Minibinder changes against a bacterial four helix bundle protein

The target is a bacterial four helix bundle protein: MEKSSSCGFEGLVVWQKAHQFVLDVYKKTKLYPKEELFGLTSQYRRAAVSIAANIAEGYGKKGLNDKLRFYNISEGSINECRYYIILSRDLEYVNVADSESLYTELTTVQKLLFSYSQTIKRNSLSPNPQLQTPNSQLQTPNS

The starting minibinder is: MSKEAKIRKLQSMIAQLEHHIKQNEKMLAAGEGDPEIVRQSIAINKEVVEDLKTEIEEIKRAQ

A model of the two together, with the target as the first chain:
Amino acid sequence: MEKSSSCGFEGLVVWQKAHQFVLDVYKKTKLYPKEELFGLTSQYRRAAVSIAANIAEGYGKKGLNDKLRFYNISEGSINECRYYIILSRDLEYVNVADSESLYTELTTVQKLLFSYSQTIKRNSLSPNPQLQTPNSQLQTPNS
Amino acid sequence: MSKEAKIRKLQSMIAQLEHHIKQNEKMLAAGEGDPEIVRQSIAINKEVVEDLKTEIEEIKRAQ
């Protein structure tokens, strides 16, 4: 019953994958020791949210350079979360299998962010911007 | 989310990535951008497309 024809940043595959990672971080950190609530738990959740939030913000910007600035912030937050995954594993808050799963999830987000950024650069260099977002197709929700 | 809705969401993701692949293939044909970087972007999107197709097949088999 959900609407799959979202027109905003919610239609971006990279955002959808980033959002899923955020949800998985919240799920795992809910089990962290209570003394971490305002320490590692808070810092990890902030960094994870920053990935998806900066993708959404960059989507709303009009200029290529403004978009890429926010996507670079997301990339920085991705690297921060890689550290928190490693730290959480080494503190034994997350078992090895779940740590590897989160790491793979995050790598997919990073790869998709790179690929999406390249697609946007292509469209800004094109003399025909209509090739970027054919409005009559369901395949490209970002106009 | 129903089984059908999950499949439609995955199909929508595939469609978006296939469109980006075609855009990047046009870039290679036109000699635009760094070809190694553009090829990497294509490879990434193709990899994710195959993962999504596998996920759809798993949903169909799960009853």

All structures and outcomes here are computed rather than measured, reflecting how a prediction rates each variant's interface.

The first design changes the binder's alanine 15 to lysine and glutamine 16 to glutamate. Ala15 has no lasting contact, while Gln16 rests on target Val13 and hydrogen bonds to the backbone of target Gly11 and Val13. The prediction flags this pair as probably looser than the incumbent, the best design so far. No reliable pose emerges. Glutamate cannot donate a hydrogen bond as glutamine does, which may matter here.

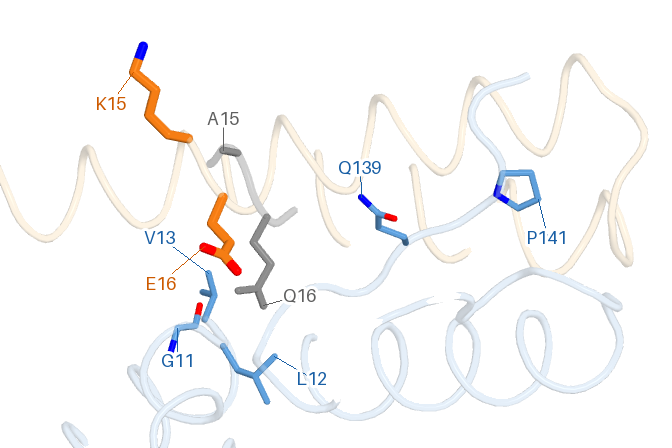
Glutamine 16 to glutamate and alanine 15 to lysine, with old side chains gray, new ones orange, and target residues including Gly11 and Val13 blue. Dashes in these pictures mark polar contacts in a single prediction; the description keeps to bonds found in a majority of the models.

Next come methionine 13 to serine, alanine 15 to lysine and asparagine 45 to methionine. Met13 lies against target Val13 and Gln16, Ala15 is free, and Asn45 hydrogen bonds to target Ser115. This binder is predicted to bind far more weakly than the incumbent. Its placement is uncertain, but it plausibly gives up packing on one helix and a hydrogen bond on the other.

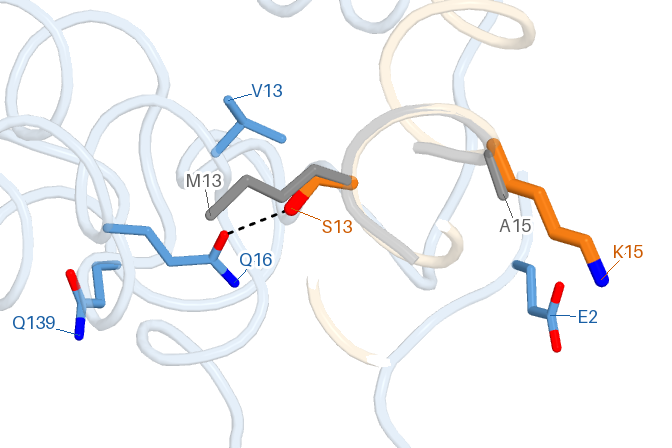
Methionine 13 to serine and alanine 15 to lysine, with target Val13 and Gln16.

Another design takes alanine 5 to histidine and asparagine 24 to histidine. Ala5 is off the interface, and Asn24 grazes target Thr119 and Arg122. The computed verdict is a roughly equivalent binder, so the incumbent stays. His24 meets target Gln118 and hydrogen bonds to Thr119, but the pose moves and binder Gln23 loses its hydrogen bond to target Asn123. Gain and loss may cancel.

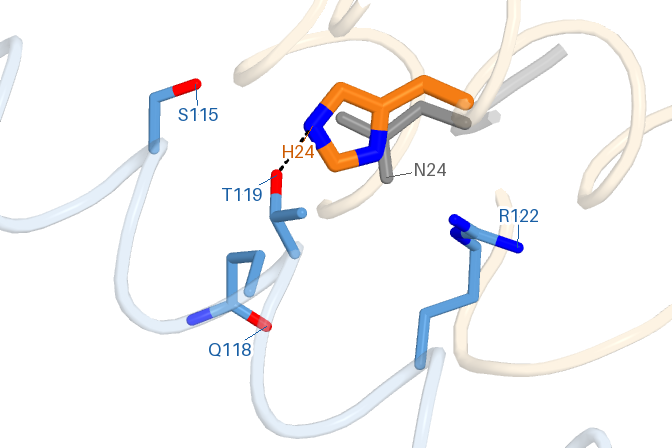
Asparagine 24 to histidine, with target Gln118, Thr119 and Arg122.

Now take asparagine 24 to threonine with glutamate 47 to aspartate. Asn24 skims target Thr119 and Arg122, as Glu47 does target Lys111. Predicted binding after these changes is weaker. There is no dependable pose, and such light contacts do not explain the drop.

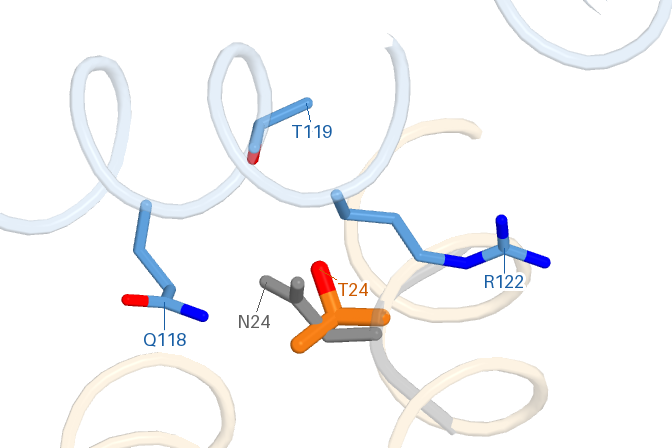
Asparagine 24 to threonine, laid onto the incumbent's pose, with target Thr119 and Arg122.

Methionine 1 to asparagine comes with leucine 17 to phenylalanine and asparagine 45 to tyrosine. Met1 has no stable partner, Leu17 touches target Val13, and Asn45 bonds to target Ser115. Against the target, this variant is predicted to perform far worse than the incumbent. It cannot be placed confidently; the aromatic rings may be too bulky for these sites.

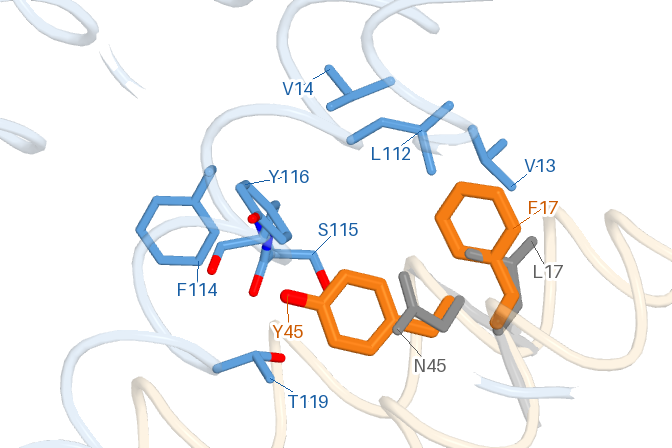
Leucine 17 to phenylalanine and asparagine 45 to tyrosine, laid onto the incumbent's pose, with target Val13 and Ser115.

On the first helix, methionine 13 to leucine is paired with histidine 19 to glutamate. Met13 covers target Val13 and Gln16, while His19 brushes target Leu131 and Gln132. Relative to the incumbent, the pair makes the modelled interaction much weaker. The pose is unresolved. Branched leucine may fit less well than flexible methionine, though the new charge could also be responsible.

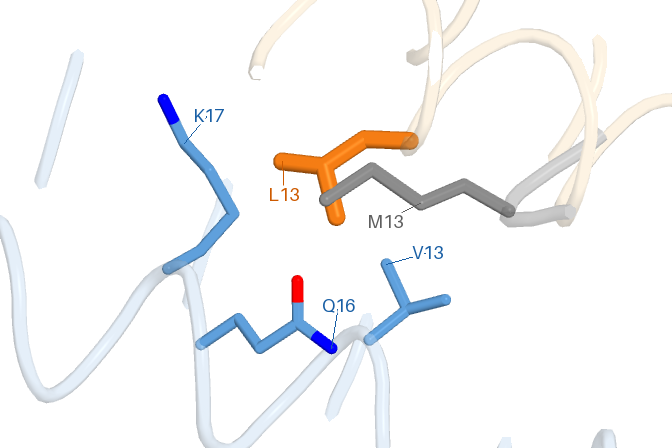
Methionine 13 to leucine, with target Val13, Gln16 and Lys17.

The next design has glutamine 16 to threonine, histidine 19 to arginine and isoleucine 44 to valine. Gln16 bonds to the target backbone, His19 is peripheral, and Ile44 sits against target Lys111 and Phe114. The prediction flags it as probably looser than the incumbent. No clear pose results, but threonine and valine may be too short to keep the old contacts.

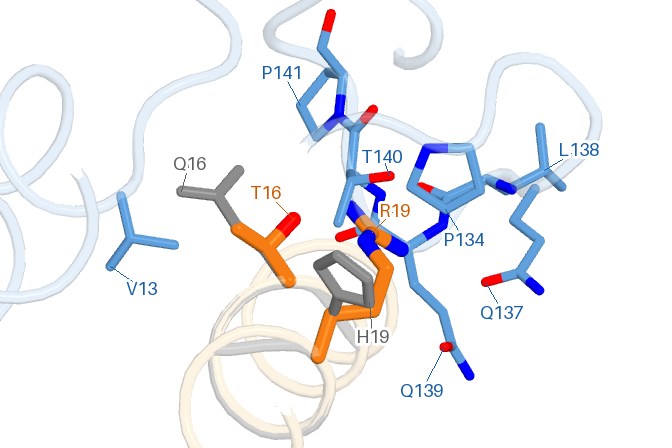
Glutamine 16 to threonine and histidine 19 to arginine, laid onto the incumbent's pose, with target Val13 and Leu138.

Consider leucine 17 to phenylalanine, asparagine 24 to serine and isoleucine 44 to leucine. Leu17 meets target Val13, Asn24 grazes target Thr119 and Arg122, and Ile44 meets target Lys111 and Phe114. This binder is expected to bind much more weakly than the incumbent. Its placement is unreliable. Both packing positions stay hydrophobic, so shape may matter as well as greasiness.

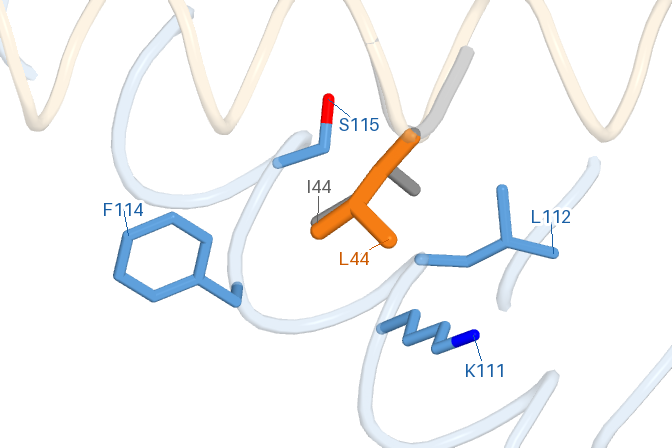
Isoleucine 44 to leucine, laid onto the incumbent's pose, with target Lys111 and Phe114.

Then come glutamine 16 to methionine, serine 41 to asparagine and isoleucine 44 to tryptophan. Gln16 and Ile44 have the contacts above; Ser41 nestles against target Ser115 and Gln118, with a backbone hydrogen bond to the former. The computed verdict is an impaired binder. No pose is trustworthy, but methionine lacks glutamine's amide, and the other replacements may crowd the target helix.

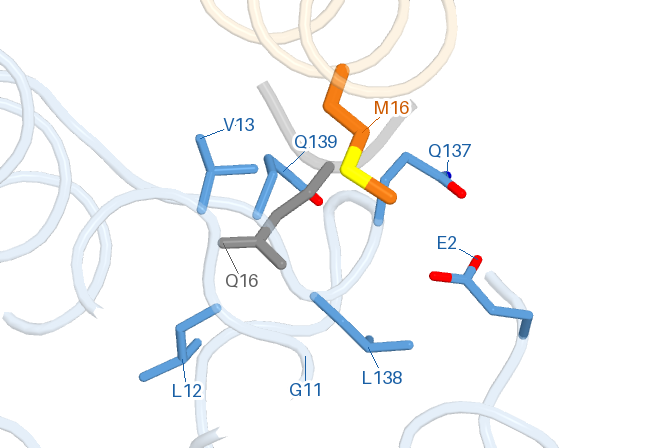
Glutamine 16 to methionine, with target Gly11, Leu12 and Val13.

Another design combines histidine 20 to aspartate with isoleucine 37 to leucine. His20 leans on target Tyr116 and Thr119, and Ile37 on target Phe114 and Gln118. Predicted binding after these changes is stronger, and this becomes the incumbent. The binder shifts: Asp20 only grazes target Thr119, Leu37 keeps target Phe114, and Gln23 loses its bond to target Asn123. These contacts do not explain the gain, though an acid may suit the positive charge of nearby target Arg122.

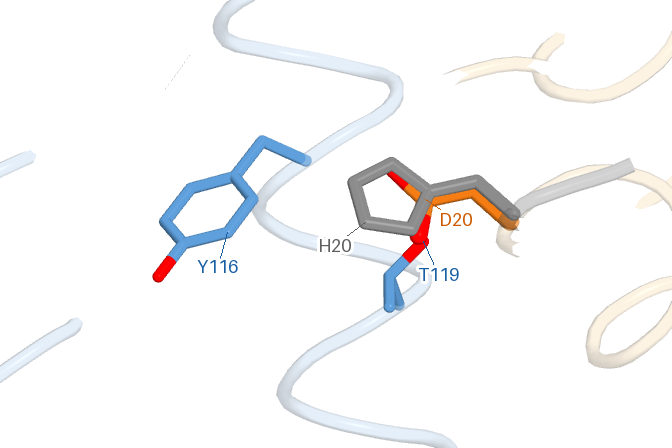
Histidine 20 to aspartate, with target Tyr116 and Thr119.

From there, leucine 37 to histidine and isoleucine 44 to alanine alter residues that both touch target Phe114, with Ile44 also on target Lys111. This variant is predicted to perform far worse than the incumbent. In a shifted pose, His37 meets target Gln118 and Ala44 keeps only target Lys111. Neither reaches the phenylalanine ring, so lost hydrophobic packing is the likely cause.

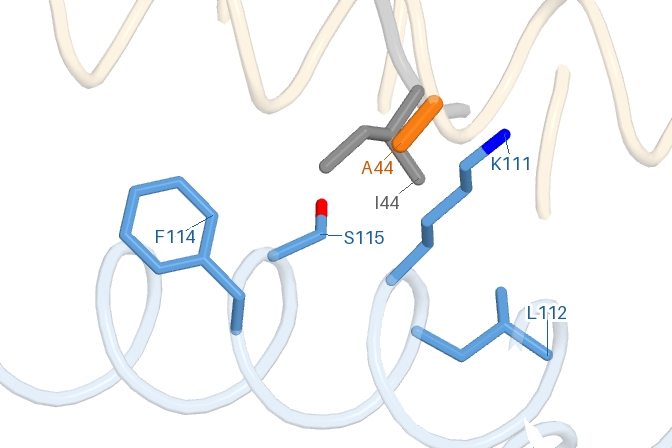
Isoleucine 44 to alanine, with target Lys111 and Phe114.

Next are arginine 8 to asparagine, aspartate 20 to asparagine and glutamate 55 to histidine. Arg8 has no regular partner, Asp20 skims target Thr119, and Glu55 skims target Lys17. Relative to the incumbent, these make the modelled interaction far weaker. The pose is uncertain. Removing acids near target Arg122 and Lys17 may cost electrostatic attraction, but no change is tested alone.

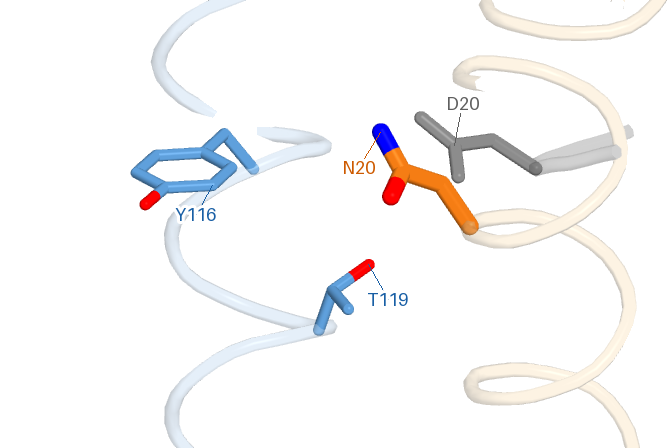
Aspartate 20 to asparagine, with target Tyr116 and Thr119.

Glutamine 23 to alanine comes with glutamate 32 to aspartate and glutamine 40 to glutamate. Gln23 now lies against target Arg122, Glu32 is a loop residue off the interface, and Gln40 touches target Phe114. The prediction flags this design as probably looser than the incumbent. Glu40 keeps its contact, but Ala23 has none. The binder moves, losing Gln16's bond to target Gly11 and Ser41's packing against target Ser115, which may account for the decline.

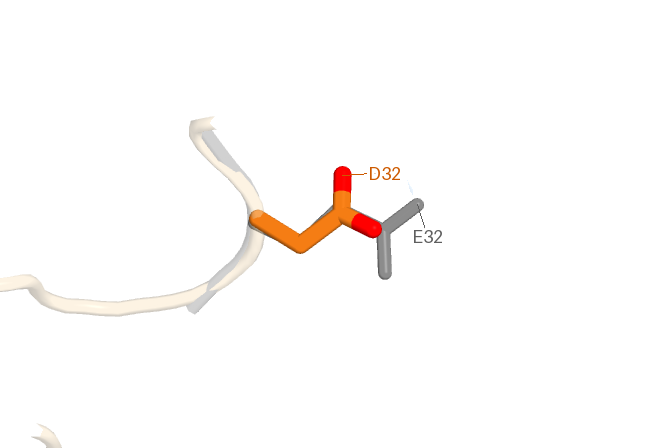
Glutamate 32 to aspartate, with the old binder laid onto the new pose and no target residue close enough to draw.

Now take glutamate 32 to serine and glutamate 47 to proline. Glu32 has no steady partner, while Glu47 forms a salt bridge with target Lys111 in the incumbent. This binder is predicted to bind far more weakly. The pose moves and neither new residue holds a contact. The salt bridge is gone, and proline probably distorts the second helix too.

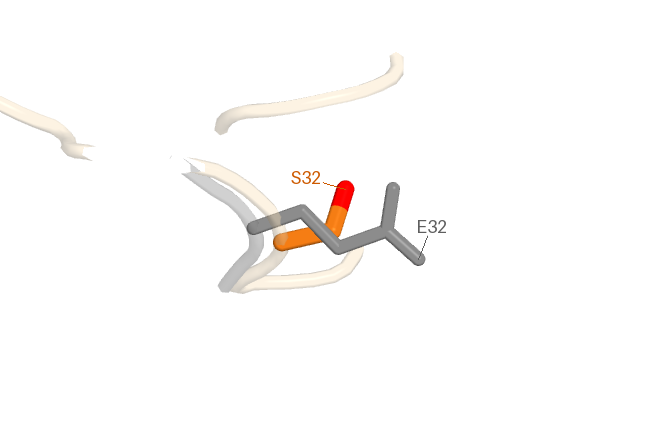
Glutamate 32 to serine, with the old binder laid onto the new pose and no target residue within drawing range.

On the second helix, serine 41 to histidine joins isoleucine 44 to aspartate. Ser41 faces target Ser115 and Gln118, and Ile44 faces target Lys111 and Phe114. The computed verdict is a severely impaired binder. No convincing pose appears. Histidine may be too large for its spot, and aspartate puts a charge where a hydrophobic side chain met a ring.

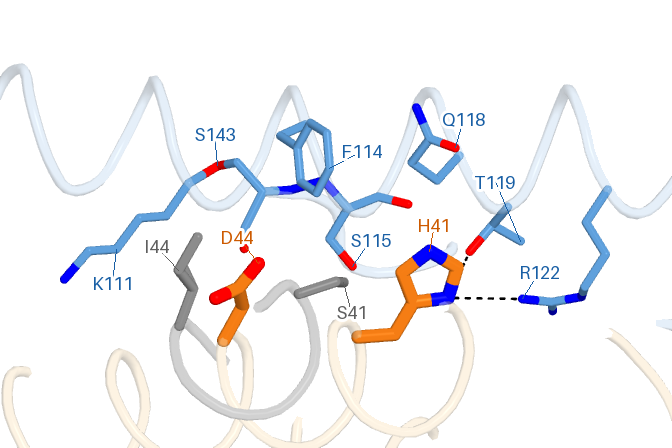
Serine 41 to histidine and isoleucine 44 to aspartate, with target Lys111, Phe114, Ser115 and Gln118.

Another pairing is glutamine 16 to leucine and isoleucine 44 to alanine. Gln16 bonds to the backbone of target Gly11 and touches Val13, while Ile44 covers target Lys111 and Phe114. Predicted binding afterward is much weaker. The placement is doubtful, but leucine cannot make that hydrogen bond and alanine offers little packing, so both helices probably lose grip.

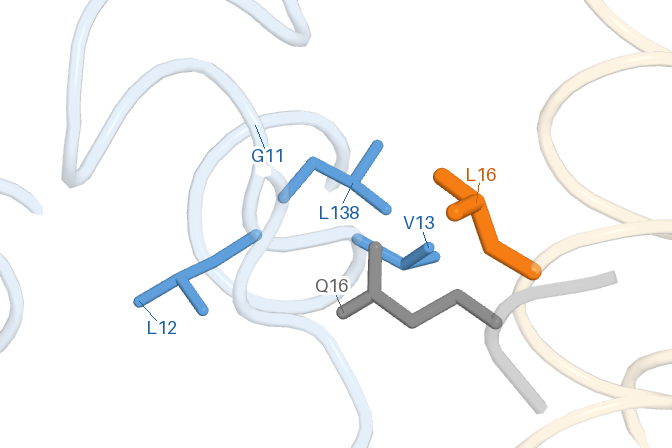
Glutamine 16 to leucine, with target Gly11, Leu12 and Val13.

Consider lysine 9 to glutamine, serine 12 to asparagine and serine 41 to alanine. Lys9 brushes target Gln16, Ser12 is free, and Ser41 sits against target Ser115 and Gln118. This variant is predicted to perform better than the incumbent and replaces it. Gln9 hydrogen bonds to target Gln16, Asn12 stays free, and Ala41 keeps serine's contacts. The new bond may help, as may having no hydroxyl to bury at position 41.

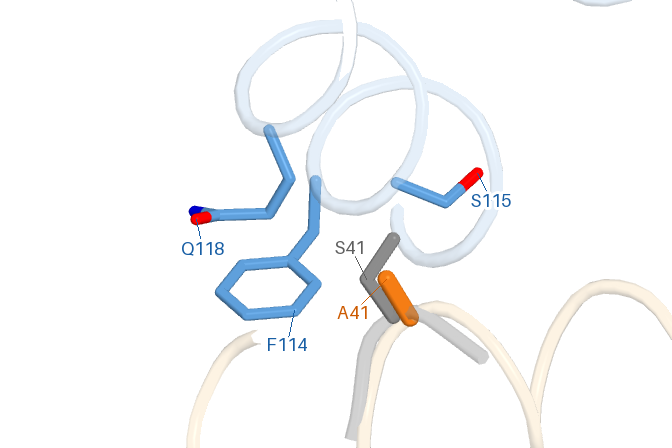
Serine 41 to alanine, with target Phe114, Ser115 and Gln118.

The next design has glutamine 23 to glutamate and glutamine 40 to arginine. Gln23 rests on target Arg122, and Gln40 on target Phe114. Relative to the incumbent, the pair makes the modelled interaction stronger, and both are kept. Each new residue retains the same partner. Glutamate plausibly complements the target arginine's charge, while Arg40 can lay its long side chain along the ring; either could supply the gain.

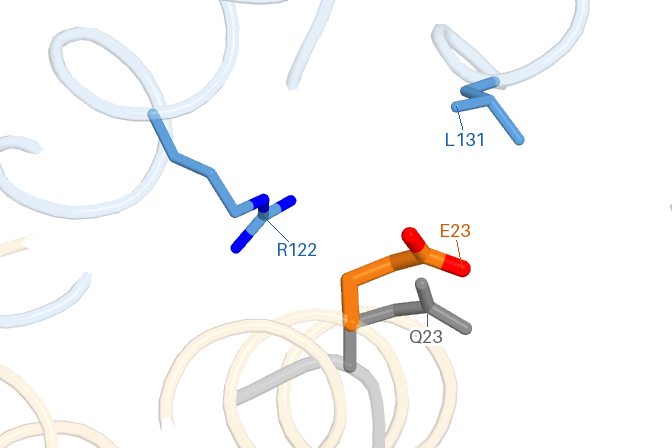
Glutamine 23 to glutamate, with target Arg122 and Leu131.

That design is the best overall, predicted to bind far better than the start. It carries Gln9, Asn12, Asp20, Glu23, Leu37, Arg40 and Ala41: MSKEAKIRQLQNMIAQLEHDIKENEKMLAAGEGDPELVRRAIAINKEVVEDLKTEIEEIKRAQ

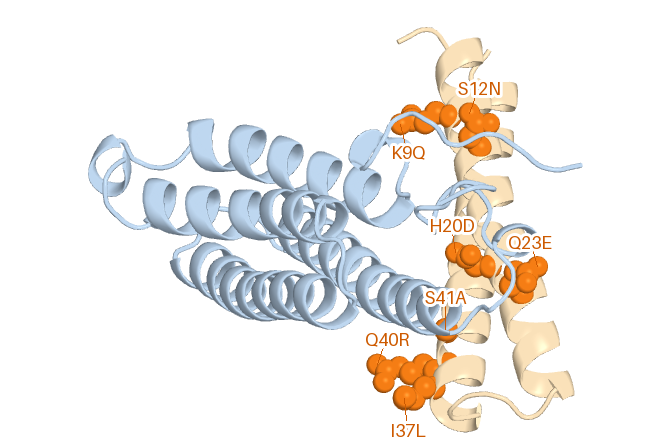
The whole final complex, with the target pale blue, the binder pale orange and side chains that differ from the start as orange spheres.

On the binder's first helix, the predictions favor Met13 and Leu17 against target Val13, with glutamines at 9 and 16 to hydrogen bond to target Gln16 and the Gly11 backbone. They also favor acids near target Arg122. In the final model, binder Asp20 forms a salt bridge with it and bonds to target Thr119, while binder Glu23, Asn24 and Met27 also contact that arginine.

On the second helix, they favor covering target Phe114 with Leu37, Arg40 and Ile44, and keeping position 41 small. Binder Asn45 supplies a hydrogen bond to target Ser115, Glu47 a salt bridge to target Lys111, and Val48 hydrophobic contact with target Leu112.

The predictions disfavor bulk at binder positions 17, 41 and 45, proline at 47, and every design that replaces Met13, Gln16 or Ile44, even conservatively. Because the changes always come in groups, these preferences for individual positions remain inferences.